The target was a BLUF domain-containing protein from Gammaproteobacteria.

Target sequence: MHIIVYISEYTGRDEDIEADLADITQLAQINNVEAQITGLLFYHDRHFLQVIEAEQVTLANLMDVLAKDPRHKNIERIVDETIPARSFSDWHMASFNLSDDEPLVPEEIKKITELFKDNVSIASAGGDLLVGFYQSMLTKTL

Starting minibinder sequence: MEEEAKKIAEKLAKKVAEIVKELSSKKKGMAFLFDLIVITVKEIKKLIKEITEDSKKQTIIYRYLIKELIPQGVDLGIEYLNN

Predicted structure:
């Protein structure tokens, strides 16, 4: 089992993001079940962050497809590691459009914190970066 | 190479601390964390390009920073904000 976390830059218009995100999520949910790919997709301020889990060859093929998708550019991998098991097995893709001015409700923060804490902190320096920054913000905010 | 990467990590930690200070007044929750990640990766790419234009060296330095030095830089940045 392998995990990739990457960021990329959205190439569409600001008014098109909700429609593009919905299309990406719907197609991913269909295709990712067949290919046994699980993960999360976040969008904020012209950038995507995607977490994807599958067998290494499957992820390599997916990354080739993603590199050709015209809706984003400048893909940068921040986690690219072998993992013992999936962390998001129920999520063939879930997407989140994050708002600058709208904080997550406490229940959502708790769910996301547990997902990142349990899964990202185990395997890599990139994971430690994500967990450390998120935990620091929770401590100061709460 | 290792000395240069350590220098980059120290610059990165200081820059991250400044970014956290500015973002924390404007954004909250996952949006803050998301922007911090994006800007940090952009700063890493920028700093690596200042050292070399050789794509093989850029990849080696990036891999070193991701695995060996970025946790240290993040820890220093968080300490800077807390002091």

All structures and effects on binding described here were computed with a model, and none was measured.

The first round made two changes in the binder's second helix: Ile37 to Val, at a residue resting on the target's Leu49, and Lys45 to Glu, at one forming a salt bridge with the target's Glu76. The variant was predicted to bind worse than the starting design and could not be placed reliably. Setting one carboxylate against another plausibly contributed, as may the shorter hydrophobic side chain.

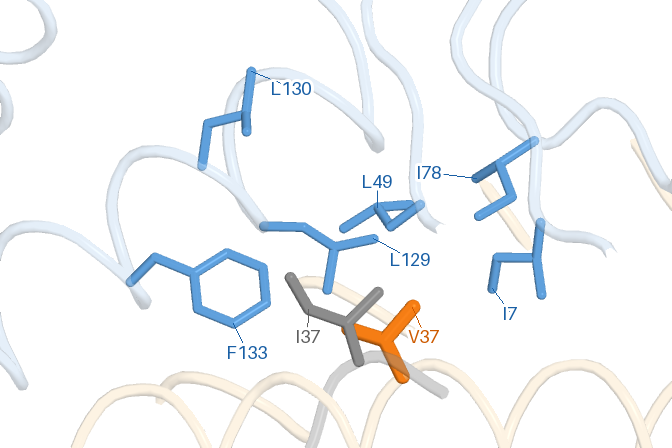
Ile37 to Val near the target's Leu49 and Phe133, with the old side chain in gray, the new one in orange and target residues in blue. Throughout, dashed lines are the polar contacts of just the one model drawn; some don't hold up in repeat predictions, and the text doesn't count them.

Round two changed Ala31, which grazed the target's His44, Leu98 and Asp100, to Ser, and Pro71, a third-helix residue with no lasting contact, to Lys. Predicted affinity fell. No dependable pose emerged, and the sparse original contacts did not explain the loss.

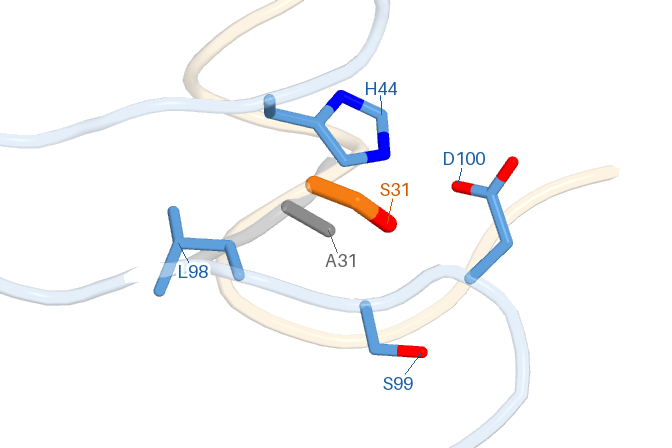
Ala31 to Ser beside the target's His44, Leu98 and Asp100.

In the third helix, round three changed Ile66 to Tyr and Ile70 to Val. Ile66 had only brushed the target's Ile78, while Ile70 had no steady partner. This variant scored below the starting design, and its position was uncertain. A bulky aromatic ring may have been hard to accommodate.

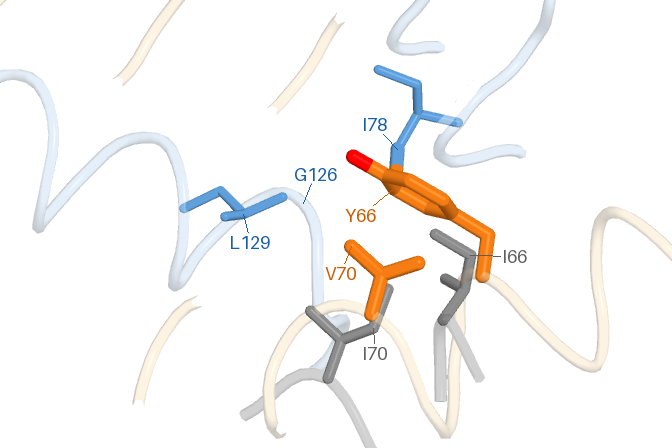
Ile66 to Tyr and Ile70 to Val near the target's Ile78 and Leu129.

Round four combined Asp35 to Met, Tyr62 to Trp and Val74 to Met. The original residues had, respectively, hydrogen-bonded to the target's His44, hydrogen-bonded to its Arg77 backbone and leaned on its Phe133. Binding was predicted to be worse, with no clear arrangement of the chains. Enlarging all three side chains while removing their hydrogen-bonding oxygens may have spoiled the fit.

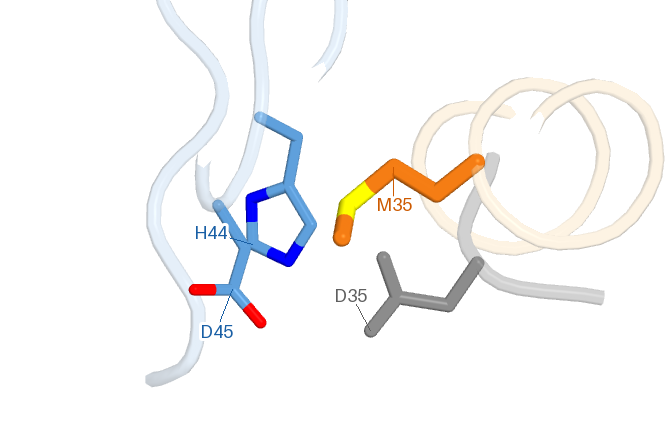
Asp35 to Met, overlaid on the earlier pose, beside the target's His44 and Asp45.

Round five changed Lys28 to His, Met30 to Ile and Ile66 to Met. Lys28 lay in a loop without a regular partner, Met30 sat against the target's Phe42, Leu98, Ile112 and Phe116, and Ile66 skimmed its Ile78. Predicted affinity was essentially unchanged, so the starting design remained the current lead. In a shifted pose, Ile30 met the target's Leu98 and Phe133 and made a backbone hydrogen bond to its Ser136, while Met66 settled on its Ile78. The binder's Lys27 lost a salt bridge to the target's Asp100, so gains and losses may have cancelled.

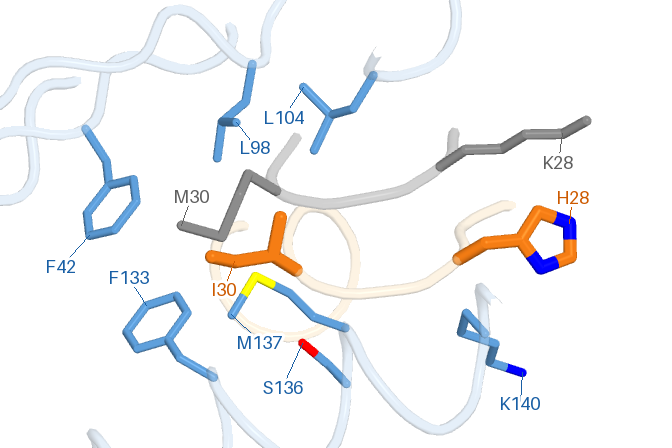
Met30 to Ile and Lys28 to His near the target's Leu98, Phe133 and Ser136.

In round six, Lys27 went to His, Phe34 to Asn and Lys67 to Met. Lys27 had engaged the target's His44 and Asp100, Lys67 had lightly met its Glu81, and Phe34 had been nestled among its Phe42, Tyr43, His44, His47, Phe48, Leu49 and Leu98. The result scored below the current lead and lacked a trustworthy pose. A small amide was probably a poor filler for that largely aromatic pocket.

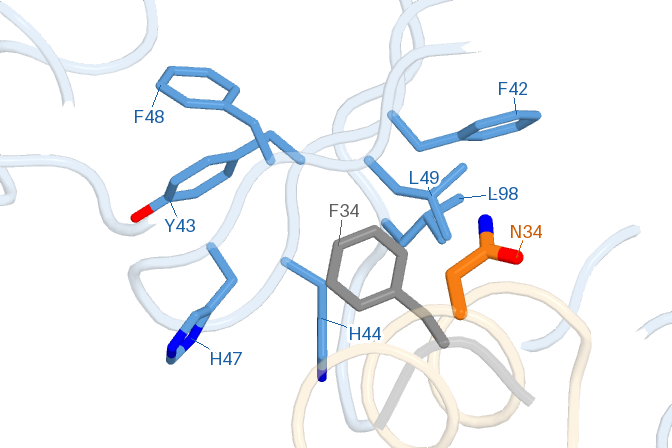
Phe34 to Asn, overlaid on the earlier pose, among the target's Phe42, His44, Phe48 and Leu49.

Round seven paired Lys27 to His with Met30 to Val and Lys45 to Tyr, altering a hydrophobic contact and the salt bridges to the target's Asp100 and Glu76. Predicted affinity dropped, and the binding mode was unresolved. Losing positive charge opposite both acidic residues was one plausible cause.

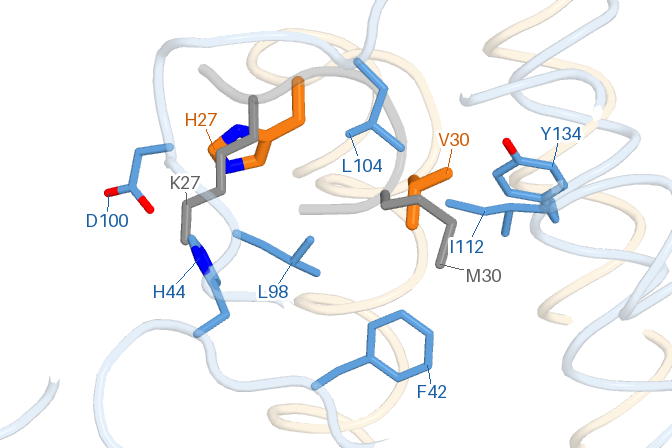
Met30 to Val and Lys27 to His, overlaid on the earlier pose, near the target's Phe42, Leu98 and Asp100.

Round eight changed Asp35, the hydrogen-bond partner of the target's His44, to Ser, together with Ile70 to Leu and Leu81 to Met at third-helix positions lacking stable contacts. The variant was predicted to bind far better and became the current lead. The pose shifted, bringing Leu70 onto the target's Ile78 and Met81 onto its Ser136, while Ser35 only grazed its His44. The binder's Lys27 gained a salt bridge to the target's Asp45, and Lys28 a backbone hydrogen bond to its Asp100. Engaging the third helix and removing a negative charge near these acidic residues could both have helped.

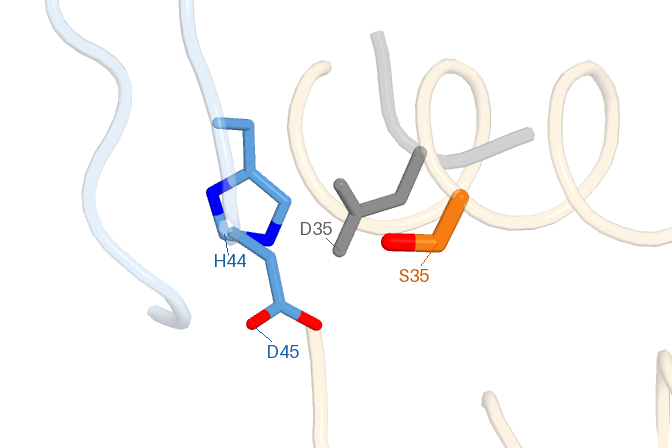
Asp35 to Ser beside the target's His44 and Asp45.

Round nine changed Ile60 to Glu and Gln72 to Glu, both away from steady contact, and the binder's Ile78, which lay on the target's Gly132 and Gln135, to Leu. It scored below the current lead. None of the new residues held a contact, and the binder's Leu70 and Met81 left the target's Ile78 and Ser136. The added negative charge may have been unfavorable against an acidic target.

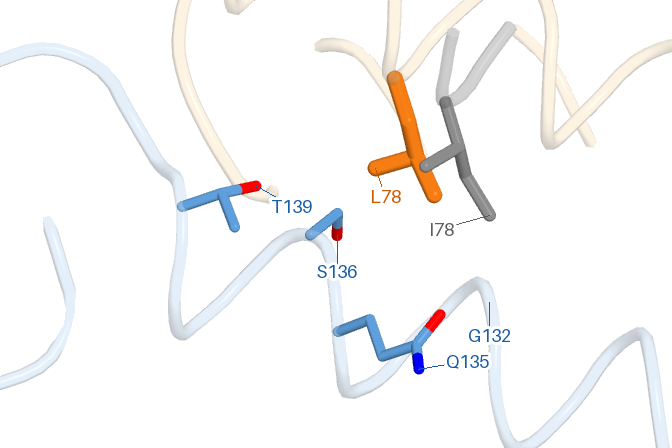
The binder's Ile78 to Leu near the target's Gly132 and Gln135.

Ile37 went to Phe and Val41 to Tyr in round ten. The former had touched the target's Leu49, Leu129 and Phe133, and the latter its Ile7 and Glu76. Predicted affinity fell sharply, and no convincing complex formed. The rings were probably too large for this closely fitted face of the second helix.

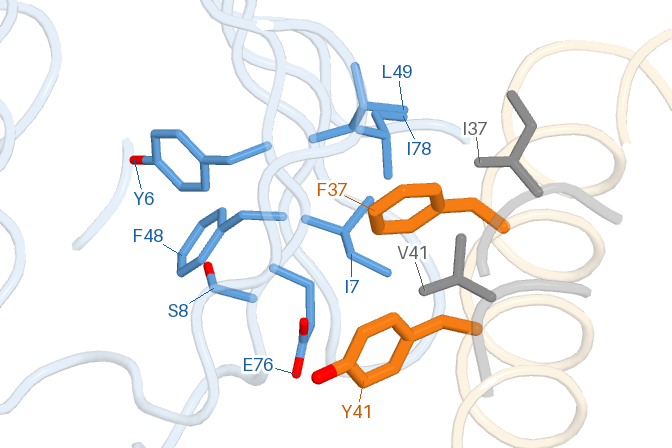
Ile37 to Phe and Val41 to Tyr, overlaid on the earlier pose, near the target's Ile7, Leu49 and Glu76.

Round eleven changed Leu33, which rested on the target's Gly132, Phe133 and Ser136, to Met, and again changed the binder's Ile78, on the target's Gly132 and Gln135, to Leu. Predicted affinity rose, making this the current lead. Met33 kept the target's Phe133 and Ser136, Leu78 extended its contacts to that serine, and the binder's Leu70 and Val74 gained the target's Leu129 and Gly132. The third helix appeared better seated, which suggested that leucine alone had not caused the loss in round nine.

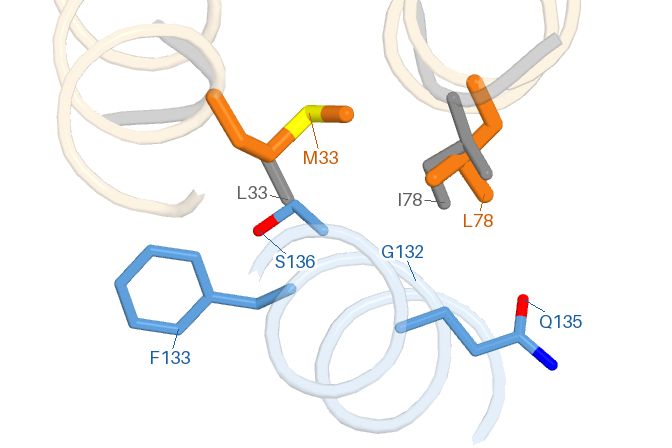
Leu33 to Met and Ile78 to Leu against the target's Gly132, Phe133, Gln135 and Ser136.

Round twelve changed Phe34 to Leu in the aromatic pocket, Ile66 to Leu opposite the target's Ile78, and Val74 to Ala opposite its Leu129 and Gly132. The design was predicted to bind far worse. Leu34 no longer reached the target's His47, Leu98 or Phe133, Leu66 made only glancing contact, and Ala74 lost the glycine. Underfilling the interface was the likely problem.

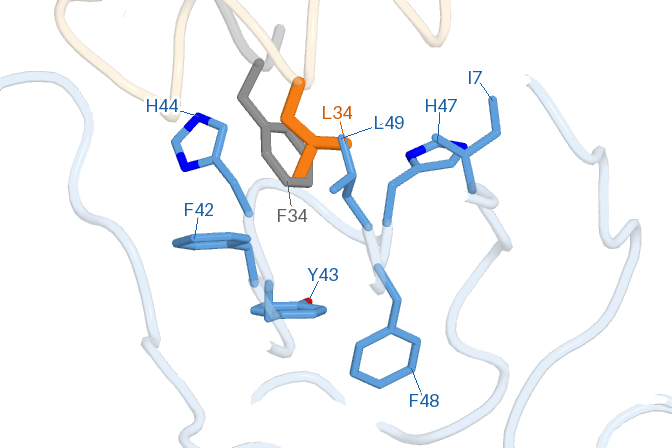
Phe34 to Leu among the target's Phe42, Tyr43, His44, Phe48 and Leu49.

Met30 to Leu, Lys42 to Asn and Tyr62 to Trp made up round thirteen. Met30 had lain among the target's Phe42, Leu98, Phe133 and Met137, Lys42 had bonded to its Glu9 and His47, and Tyr62 to its Arg77 backbone. The variant scored far below the current lead and had no credible placement. Asparagine could not keep the salt bridge, and tryptophan lacked the tyrosine hydroxyl, so lost polar contacts may have been responsible.

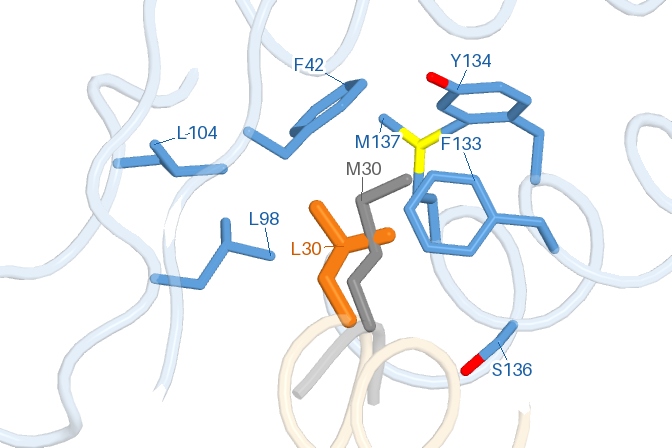
Met30 to Leu near the target's Phe42, Leu98, Phe133 and Met137.

Round fourteen changed Ala5, off the interface in the first helix, to Asp; Ser35, by then hydrogen-bonded to the target's His44, to Asp; and Val38, against its Ile7 and His47, to Lys. Predicted affinity fell steeply, leaving the pose in doubt. Burying a lysine would be costly, and Asp35 restored negative charge near the target's Asp45.

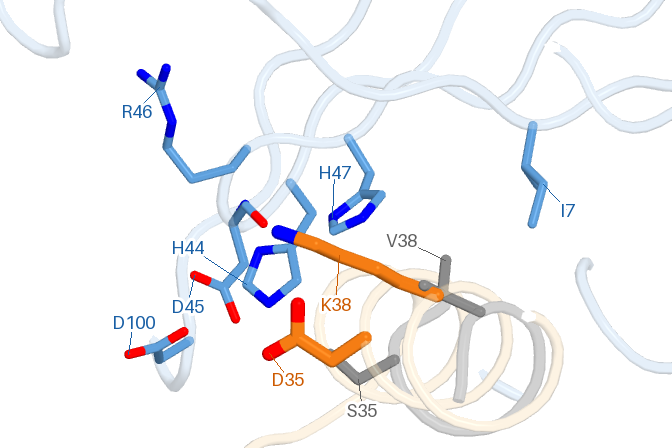
Val38 to Lys and Ser35 to Asp, overlaid on the earlier pose, near the target's Ile7, His44 and His47.

In round fifteen, Lys26 became Arg, Met33 became Val and Val41 became Ala. Lys26 had skimmed the target's Asp100, Met33 had covered its Phe133 and Ser136, and Val41 its Ile7. Much worse binding was predicted. Arg26 stayed peripheral, Val33 traded the target's Ser136 for Met137, Ala41 scarcely reached its Ile7, and the binder's Tyr62 lost its hydrogen bond. The shortened side chains probably left the second helix poorly supported.

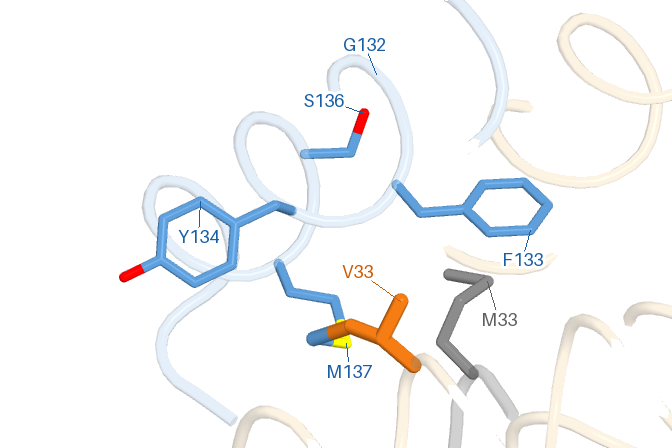
Met33 to Val near the target's Phe133, Ser136 and Met137.

Round sixteen returned the binder's Leu70 and Leu78 to Ile. Leu70 had contacted the target's Ile78 and Leu129, and Leu78 its Gly132, Gln135 and Ser136. The variant scored below the current lead. Both isoleucines largely withdrew from the target, suggesting that leucine, which branches farther from the backbone, suited at least one of these positions better.

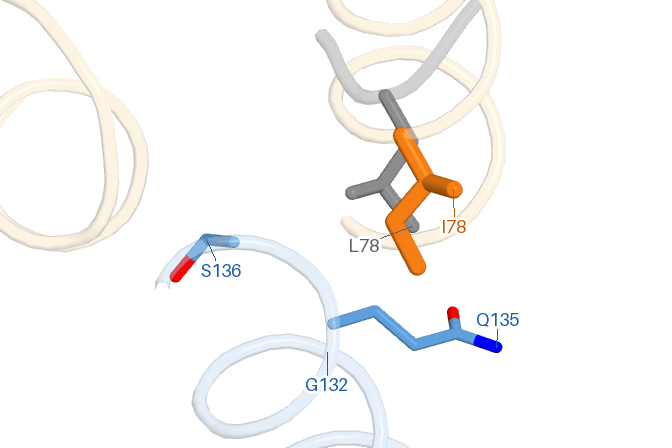
Leu78 to Ile beside the target's Gly132, Gln135 and Ser136.

Round seventeen changed Met33 to Leu opposite the target's Phe133 and Ser136, Ile66 to Val opposite its Ile78, and Met81 to Leu opposite its Ser136 and Thr139. Predicted affinity held about level, and the current lead was retained. All three replacements kept those partners, consistent with these positions tolerating similar hydrophobic side chains.

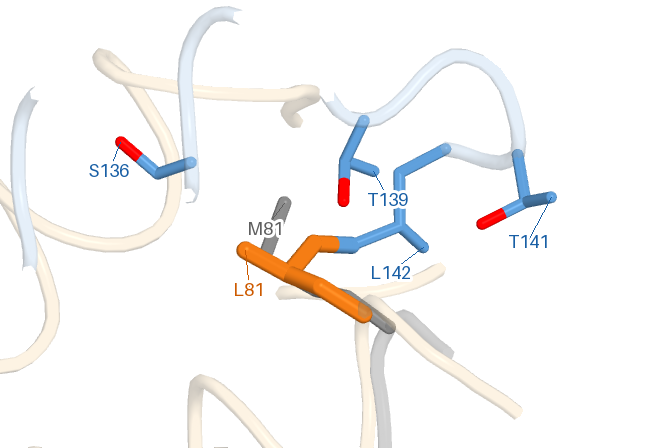
Met81 to Leu near the target's Ser136 and Thr139.

Round eighteen combined Phe34 to Asn in the aromatic pocket with Val74 to Leu and Leu78 to Phe, at residues lying along the target's Leu129 to Ser136. The design was predicted to bind far worse. The pose moved, Asn34 retained only the target's Leu49, Phe78 only its Ser136, and Leu74 lost steady contact. Emptying the pocket probably mattered, though the larger third-helix residues may also have interfered.

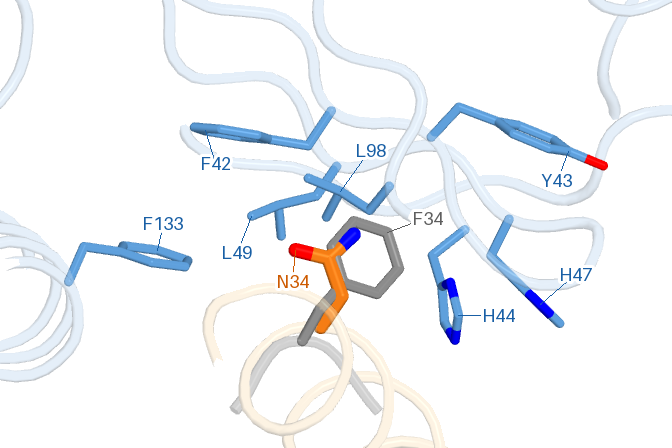
Phe34 to Asn among the target's Phe42, His44, Leu49 and Phe133.

Round nineteen changed Ala17 to Lys and Asp75 to Lys, neither in regular contact, and Ile66, on the target's Ile78, to Val. It scored above the current lead and replaced it. Val66 kept its partner, the lysines made no steady contacts, and the binder's Pro71 gained the target's Ala125. Since Val66 had also appeared in the level result of round seventeen, longer-range attraction to the acidic target was a plausible but untested explanation.

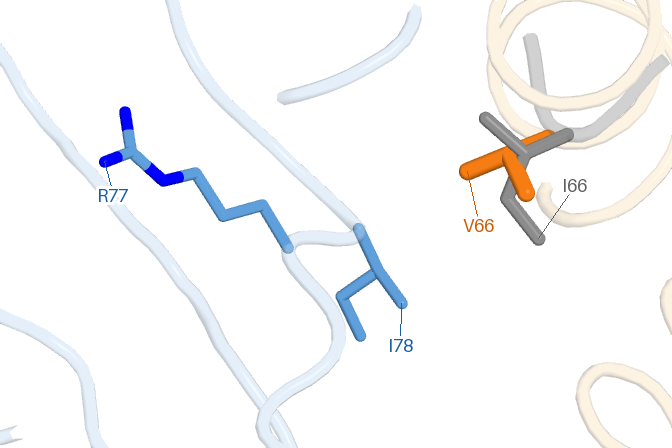
Ile66 to Val near the target's Arg77 and Ile78.

This design was the best overall, with a confidently modelled interface and far higher predicted affinity than the start. It carried Lys17, Met33, Ser35, Val66, Leu70, Lys75, Leu78 and Met81.

Final sequence: MEEEAKKIAEKLAKKVKEIVKELSSKKKGMAFMFSLIVITVKEIKKLIKEITEDSKKQTIIYRYLVKELLPQGVKLGLEYMNN

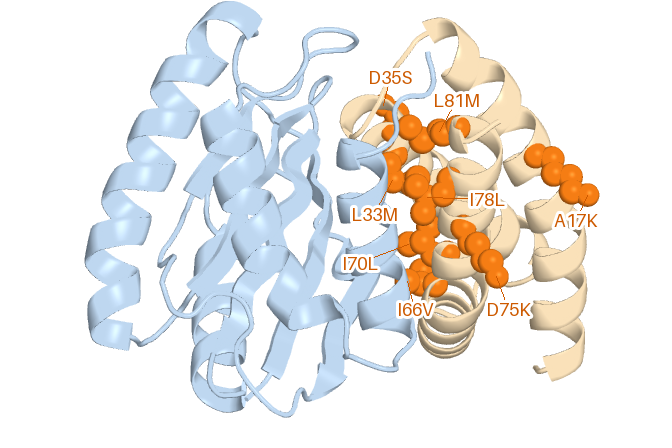
The final complex, with the target in pale blue, the binder in pale orange and side chains that differ from the start as orange spheres.

Because changes always came in groups, individual preferences remained inferences. The predictions favored a second helix anchored by the binder's Phe34 in the pocket around the target's Phe42, His44 and Leu49, flanked by medium-sized hydrophobic residues at 30, 33 and 37 and valines at 38 and 41. On the third helix, they favored a compact aliphatic residue at 66, valine at 74, leucines at 70 and 78, and methionine or leucine at 81, covering the target's Ile78 and the stretch from its Leu129 to Thr139. The preferred polar contacts joined the binder's Lys27, Ser35, Lys42, Lys45 and Tyr62 to the target's Asp45, His44, His47, Glu76 and Arg77 backbone, respectively. Predicted binding suffered in designs that shrank Phe34, put large rings at 37 and 41, placed a charge at 38, removed the interface lysines or added acidic residues.